# Recognizing a Loop-Rich Surface on a Sulfocyanin-Like Protein

A site made mostly of loops offers a helical binder little regular structure to lie against. Its nonpolar side chains must be covered without stranding the polar groups among them. This was the problem posed by a bacterial sulfocyanin-like C-terminal domain-containing protein.

Target sequence: MKKKSLLISVLASTALIACGGGEPAQTSDSPGSSGPAAAPAAAPPPATGEMTMPSWFQVDNEARTVSMTITAGSTNANNYWNFNGATKGAMTITVPEGYAVTIELVNDDPIMAHSLGISTETSSFSGAPEPVPAFPGAMTSNPSSMMESTMPGQRETIQFTVDQAGNYSMVCYIAGHALTGMWVYFNVSADGLVGVQQ

Starting minibinder, 86 residues: MDLSDDELERAISASLAIMVEVMARSFDPGPGPGSKSEKEYLDELDEFAALMASRSPKTRRILRKIYPRFRRALRRRLRRIARRRR

The two are predicted to dock like this:
């Protein structure tokens, strides 16, 4: 069983990079690169655990690909509403900008449908988040449907390219799931950093 | 995954409780666009329960036992919200 962090709100990086300002980043170096109020510095990833390559996470730097298997309901944590046992950003997945990413979502929850999408929202979710993928194709089919998404015992594979460095989230879009904690951090690194922190 | 009867009942109860909470938070009985009625929310919860019940005879038996109280709880909450908006 994964430990859940109670400090989610403090260290949650705002991956709302698309918001375009309102964050107090005080460190733009070029006048042409940032507006008058310093754009907020990207907060560090909330998880500071050791960077690892778990068996479900594979990197091929020559092909510039990352592949992973994400199991919804891997444990009974959060009523099975978890990704690989993690909830509420207690795991951070980092992939390098420009890489092709393949995710196989496996639903081991005995009861509930699940979905998986990469979102520009982080750490704070409505009860019914809009299923807008941060990258084209970074969303499973019918992501809000309790009847037609990835059903118990099914699996679904998505493939997409991460073409913009930043802080994102991996989110289940079934109503109530993200709100109760079915999400983890998904970061796209500009410096080639890759792996999983828990 | 083999769950004991008690584990399965707790998982089903938690799922229903979260559904009731999310539906109640989403309920807006005013004239706003996209509003769902009390009946529409109750029908959606009935559909969710039917889907769960179709998974196995054990799940169906558990839902027959526990589902009515969740349905009543949702209806009461929606009616209370509607009364406060009148």
């Amino acid at each position: 069983m994964k430990k859940k962090s109670l400090l989610i709100s403090v260290l949650a990086s705002t991956a709302l990079i698309a918001c375009g300002g309102g964050e107090p980043a005080q460190t733009s170096d070029s006048p042409g690169s940032s507006g008058p109020a310093a754009a907020p510095a990207a907060a560090p990833p909330p998880a500071t655990g050791e960077m690892t390559m778990p068996s479900w996470f594979q990197v091929d730097n020559e092909a510039r690909t990352v592949s992973m298997t994400i199991t919804a309901g891997s444990t009974n944590a959060n009523n099975y509403w978890n990704f690989n046992g993690a909830t509420k950003g207690a795991m951070t997945i980092t992939v390098p900008e420009g890489y092709a990413v393949t995710i196989e979502l496996v639903n081991d929850d005995p009861i509930m449908a699940h979905s998986l999408g990469i979102s520009t929202e982080t750490s704070s979710f409505s009860g019914a988040p809009e299923p807008v993928p941060a990258f084209p194709g970074a969303m499973t089919s019918n992501p809000s449907s309790m009847m037609e998404s990835t059903m118990p015992g099914q699996r679904e594979t998505i493939q997409f390219t991460v073409d913009q460095a930043g802080n994102y989230s991996m989110v289940c879009y079934i109503a109530g799931h993200a709100l109760t904690g079915m999400w983890v951090y998904f970061n796209v690194s500009a410096d080639g950093l890759v792996g999983v922190q828990q | 995954m083999d769950l004991s009867d008690d584990e399965l009942e707790r998982a089903i109860s938690a799922s229903l409780a979260i559904m009731v909470e999310v539906m109640a938070r989403s309920f807006d009985p005013g004239p706003g666009p996209g509003s769902k009625s009390e009946k529409e929310y109750l029908d959606e919860l009935d559909e969710f329960a039917a889907l769960m019940a179709s998974r196995s005879p054990k799940t169906r038996r558990i839902l027959r036992k526990i589902y009515p109280r969740f349905r009543r709880a949702l209806r009461r909450r929606l009616r209370r919200i509607a009364r406060r908006r009148r």

Nothing was measured experimentally; all structures and binding effects are computed predictions. The starting binder could not be placed reliably on the target. Each mutant was made from the running best, and swaps always name binder residues.

## The two helices and the target's loops

The predicted outcome of Ala11Lys/Arg25Asp/Phe48Tyr was a large gain in binding. A defined complex emerged, in which Lys11, on the binder's first helix, formed a salt bridge with target Asp109, made backbone hydrogen bonds with target Asn79, and lay against target Tyr80, Pro110 and Ile111. Lysine suits such surroundings, with a hydrocarbon stem for packing and a charged tip for pairing. On the second helix, Tyr48 met target Met112 and Met146, while binder Asp25 had no lasting partner. The credit could not be divided, and all three swaps entered the running best.

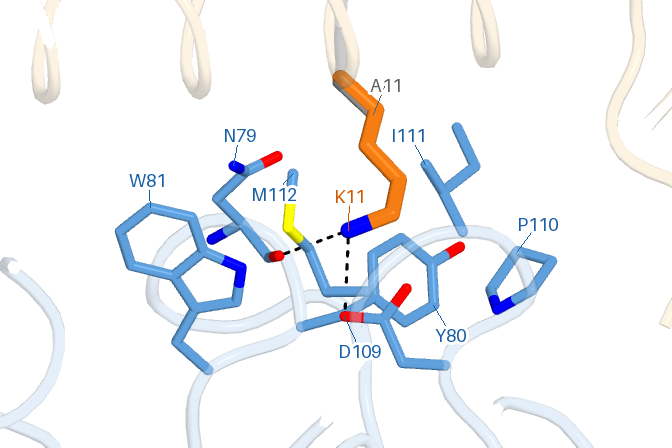
Ala11Lys near target Asn79, Tyr80 and Asp109, with the old binder overlaid on the new pose, the old side chain gray, the new one orange and target residues blue. These views use one predicted model apiece and draw its polar contacts as dashes; the text counts only contacts that most of the models share.

The complex bearing Ser35Thr was predicted to be about as tight as that of the running best. The binder shifted, but neither small hydroxyl side chain engaged the target from this loop position. The swap was not kept.

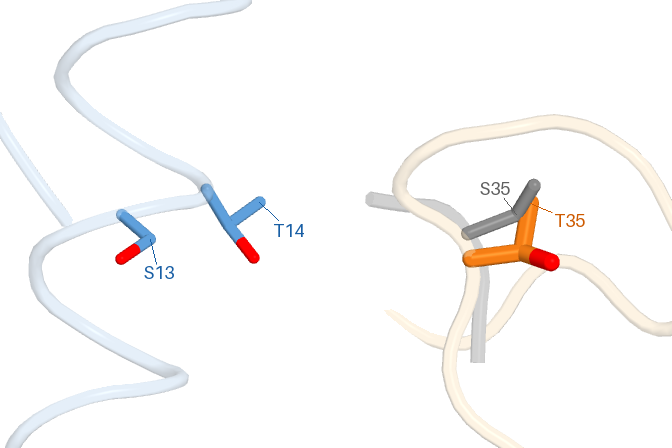
Ser35Thr, shown with target Ser13 and Thr14.

The computed effect of Leu3Ile/Ser15Phe/Arg55Tyr on binding was strongly detrimental, and no reliable placement remained. Binder Leu3, in a loop, had rested on target Tyr80 and Pro110. Ser15, on the first helix, had hydrogen-bonded to target Asn79, and Arg55, on the second, to the backbone of target Ile111. The new rings may have crowded these loops, though no single swap could be blamed. The mutant was discarded.

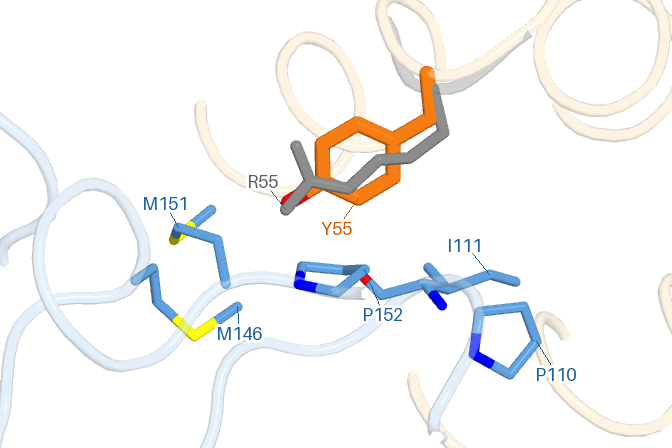
Arg55Tyr, overlaid on the earlier design's pose, with target Ile111 and Pro152.

The modelled outcome of Asp25Val was a large loss of binding. Neither residue held on to the target from this first-helix position, yet the binder moved and its Ile12 left target Ile111. Local contacts did not explain the loss, and aspartate stayed.

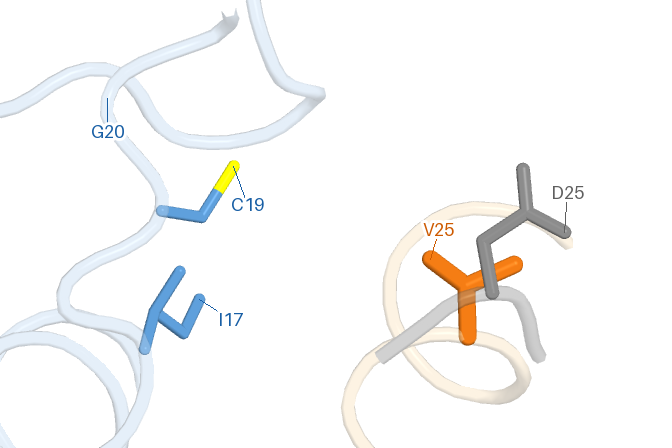
Asp25Val, shown with target Ile17, Cys19 and Gly20.

With Lys11Pro/Asp25Glu/Met52Leu, the complex was expected to be looser than with the running best. Proline still touched target Asn79 and Ile111 but gave up lysine's salt bridge and hydrogen bonds, and binder Ser15 lost its bond to Asn79. Binder Glu25 found no partner, and Leu52 only grazed target Met112, where methionine had covered both Ile111 and Met112. Proline, which also strains helices, was a plausible but unproven cause. The set was dropped.

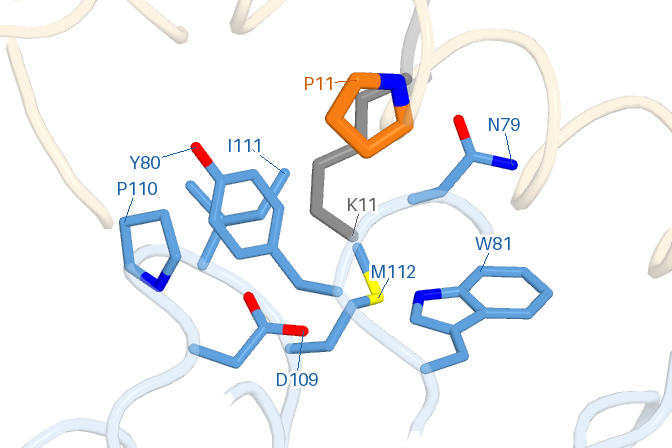
Lys11Pro beside target Asn79, Asp109 and Ile111.

## The methionine patch and its margins

The predicted effect of Met19Ile on binding was neutral. On the first helix, methionine had merely brushed target Ala175, whereas isoleucine packed against it and Met146. As the binder shifted, its Ser15 gained target Met112, but its Ile12 and Leu51 lost packing and its Arg55 lost a hydrogen bond. These changes may have cancelled, and methionine was retained.

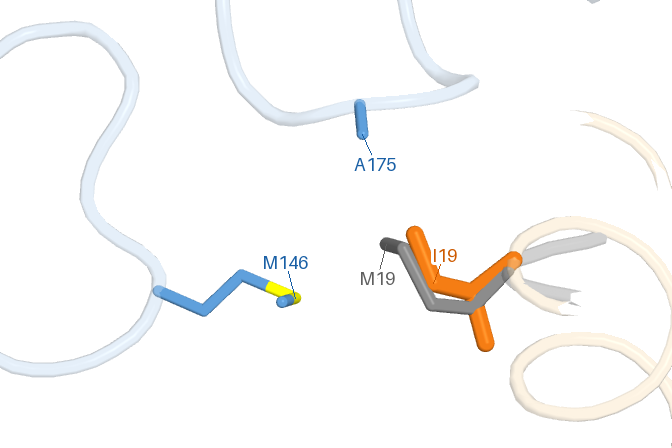
Met19Ile with target Met146 and Ala175, the old binder overlaid on the new pose.

The computed outcome of Val22Phe/Ser26Leu/Asp28Asn was a loss of binding. On the first helix, Phe22 reached target Leu11, Gly127, Ala128 and Ala175, where valine had only skimmed the surface. Binder Leu26 made glancing contact, and loop residue Asn28 nothing steady. Meanwhile, binder Leu8 and Ile12 left target Ile111, and binder Lys11 lost a backbone hydrogen bond. Bulk at one end of the helix may have loosened the other. The running best stood.

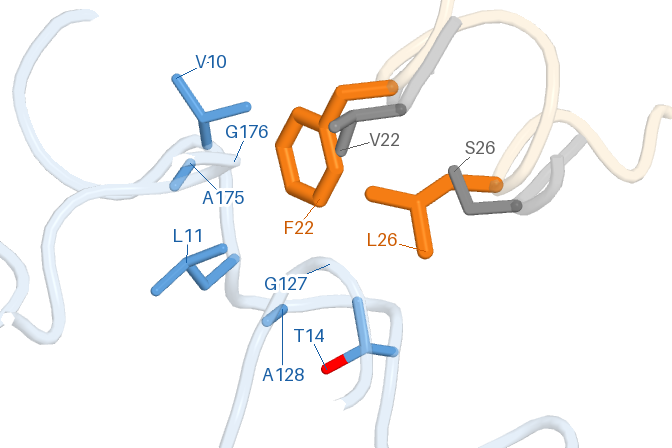
Val22Phe/Ser26Leu with target Leu11, Thr14, Gly127, Ala128 and Ala175.

The complex bearing Leu51Phe was predicted to be tighter, and this mutant became the running best. From the second helix, the ring kept leucine's contacts with target Met146 and Met147 and added Met151. Aromatic rings pair well with methionine's polarizable sulfur, which probably outweighed the hydrogen bond that binder Arg55 lost as the pose adjusted.

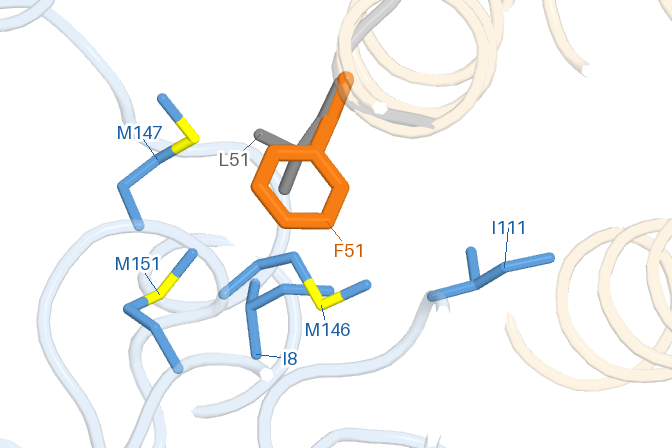
Leu51Phe with target Met146, Met147 and Met151.

The modelled effect of Glu47Met on binding was detrimental. Neither side chain at this second-helix position contacted the target steadily, but binder Glu44 lost target Leu7 and binder Met52 lost target Met112. The cause appeared indirect and remained unclear. Glutamate was kept.

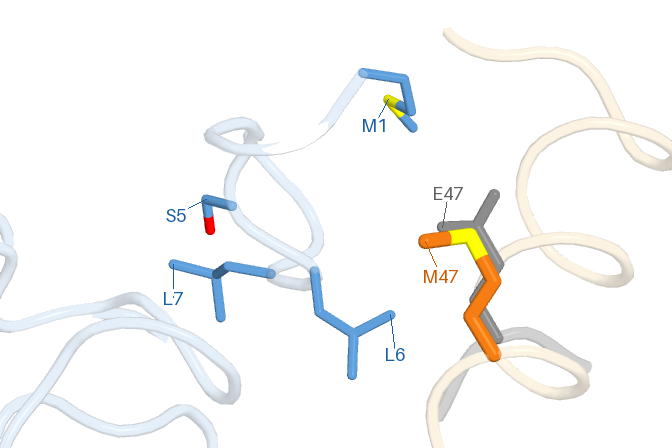
Glu47Met, shown with target Ser5, Leu6 and Leu7.

## Around target Asn79 and Asp109

The predicted outcome of Lys11Gly/Glu44Leu/Arg55His was a large loss of binding, with no dependable pose. Glycine had no side chain to pair with target Asp109 and tends to weaken helices. The other swaps replaced residues that had rested on target Leu7 and Ile111, so they may have shared the blame. None was carried forward.

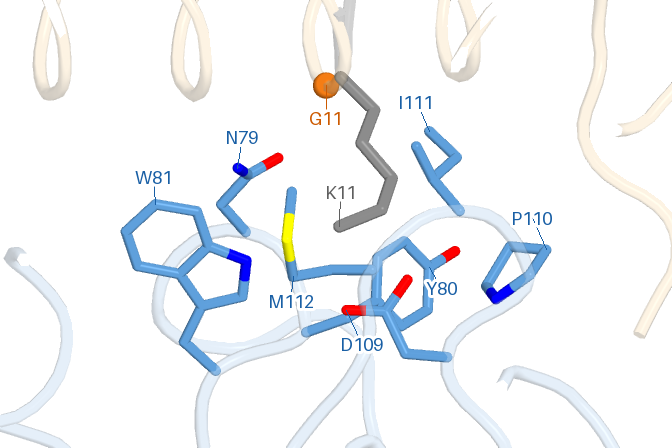
Lys11Gly beside target Asn79, Tyr80 and Asp109.

With Lys11His alone, the complex was computed to be far looser, and lysine stayed. Histidine packed against the same neighbors and hydrogen-bonded to target Asn79 and Asp109, but made no salt bridge. The binder shifted, its Met19 gaining target Met146 while its Phe51 lost that residue and its Met52 lost target Met112. Since histidine is shorter and mostly neutral, lysine's reach and charge probably both mattered.

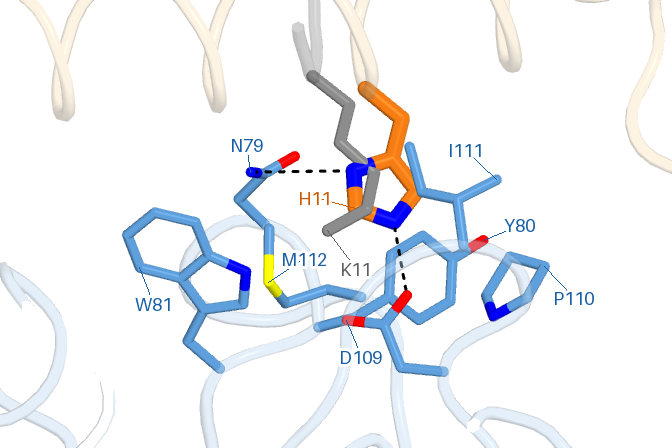
Lys11His beside target Asn79, Asp109 and Pro110.

The expected effect of Ser15Val/Met23Lys/Ser26Asn on binding was detrimental. Along the first helix, Val15 traded serine's hydrogen bond to target Asn79 and contact with Trp81 for packing against Met112. Binder Lys23 gave up methionine's nonpolar contact with target Leu7, and binder Asn26 scarcely reached target Ala128. Contacts elsewhere rearranged as the pose moved, obscuring any single cause, and the mutant was set aside.

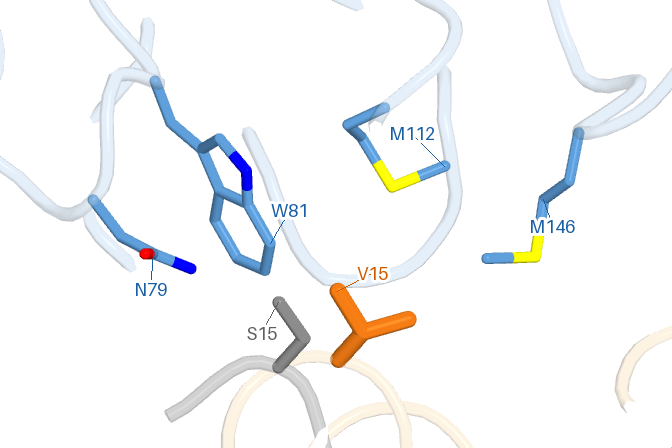
Ser15Val with target Asn79, Trp81 and Met112.

## Target Met112 and the nonpolar face

The predicted outcome of Met52Leu alone was a gain in binding, making it the running best. Leucine itself touched less, leaving target Ile111 and only brushing Met112. However, binder Lys11 and Ser15 gained target Met112, and binder Met19 gained target Met146, while binder Ser15 lost its hydrogen bond and Glu44 and Tyr48 lost some packing. The shorter side chain may have let the first helix settle better. In hindsight, this swap was an unlikely cause of the loss seen when it accompanied Lys11Pro/Asp25Glu.

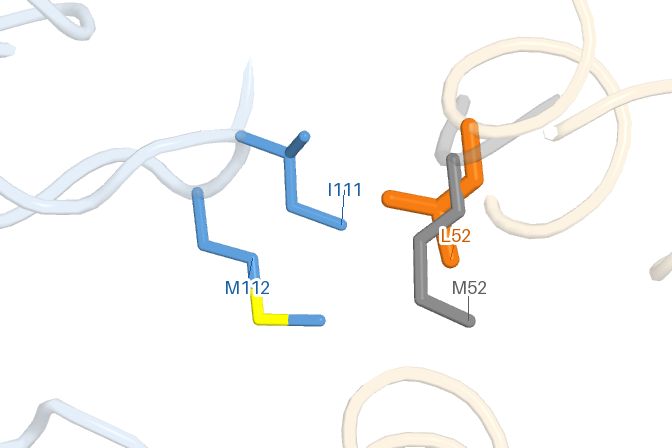
Met52Leu with target Ile111 and Met112.

The complex bearing Ser15Ala/Met19Leu/Ser26Leu was modelled as tighter, and all three swaps were adopted. In a shifted pose, binder Ala15 kept serine's contacts with target Trp81 and Met112. Binder Leu19 held target Met146 and exchanged Leu7 and Ala175 for Ile8, while binder Leu26 lightly touched target Ile8 and Ala128. Removing a hydroxyl that no longer bonded to the target may have helped, as may the helix preference of alanine and leucine, but the contributions were not separated.

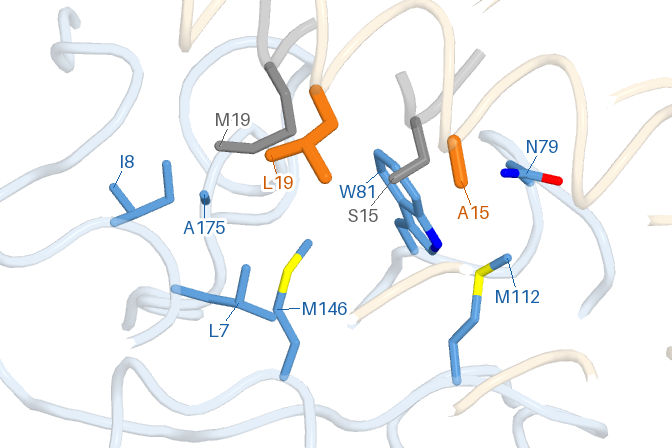
Ser15Ala/Met19Leu with target Ile8, Trp81, Met112 and Met146.

The computed effect of Leu26Phe/Glu44Arg/Leu52Glu on binding was severely detrimental, and the binder no longer docked convincingly. The swaps enlarged a marginal side chain, reversed a charge beside target Leu6 and put a carboxylate near nonpolar target Ile111. Stripping water from that carboxylate could have been costly, though any of the three might have contributed. The mutant was rejected.

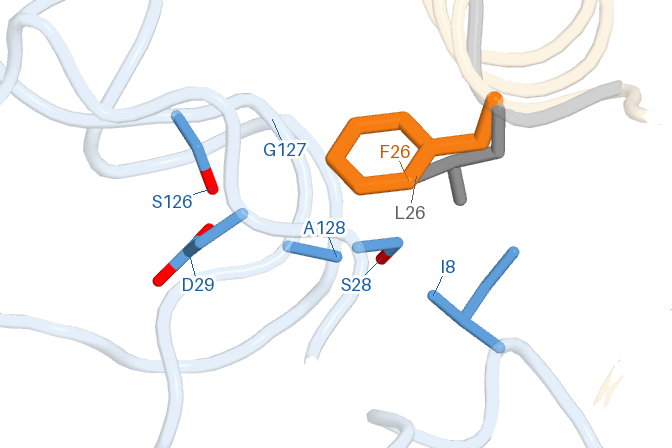
Leu26Phe, overlaid on the earlier design's pose, with target Ile8, Gly127 and Ala128.

## The whole interface

The overall best design carried Ala11Lys/Ser15Ala/Met19Leu/Arg25Asp/Ser26Leu/Phe48Tyr/Leu51Phe/Met52Leu. It was predicted to bind far better than the start, through a confidently modelled interface.

Final sequence: MDLSDDELERKISAALAILVEVMADLFDPGPGPGSKSEKEYLDELDEYAAFLASRSPKTRRILRKIYPRFRRALRRRLRRIARRRR

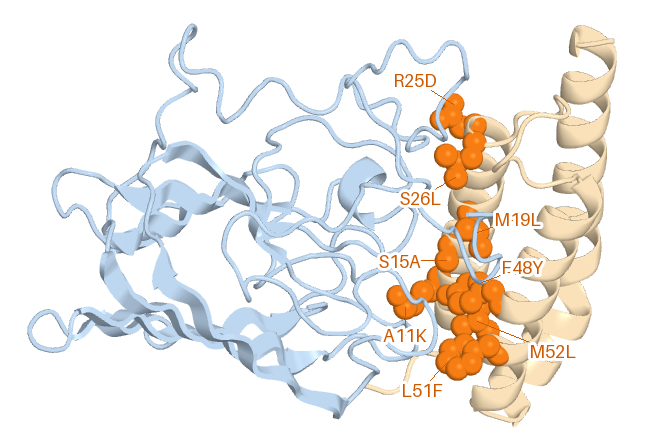
The final complex, with the target pale blue, the binder pale orange and side chains that differ from the start as orange spheres.

The predictions favored a charged anchor surrounded by nonpolar packing. The anchor was lysine at binder position 11, paired with target Asp109 and hydrogen-bonded to Asn79, while binder Leu3, Leu8 and Ile12 covered target Tyr80, Pro110 and Ile111. Farther along the helix, the favored design had a small residue at 15 against target Trp81 and Met112, followed by nonpolar side chains at 18, 19, 22 and 23. On the second helix, aromatic rings at 48 and 51 met the target's methionines, and leucine was preferred at 52.

The predictions argued against replacing binder Lys11, or exchanging the acids at 25 and 47 for the nonpolar residues tried, however few contacts those acids made. Less certainly, because the swaps came in groups, they also disfavored bulky rings at 15 and 22 and charges at 23 and 52.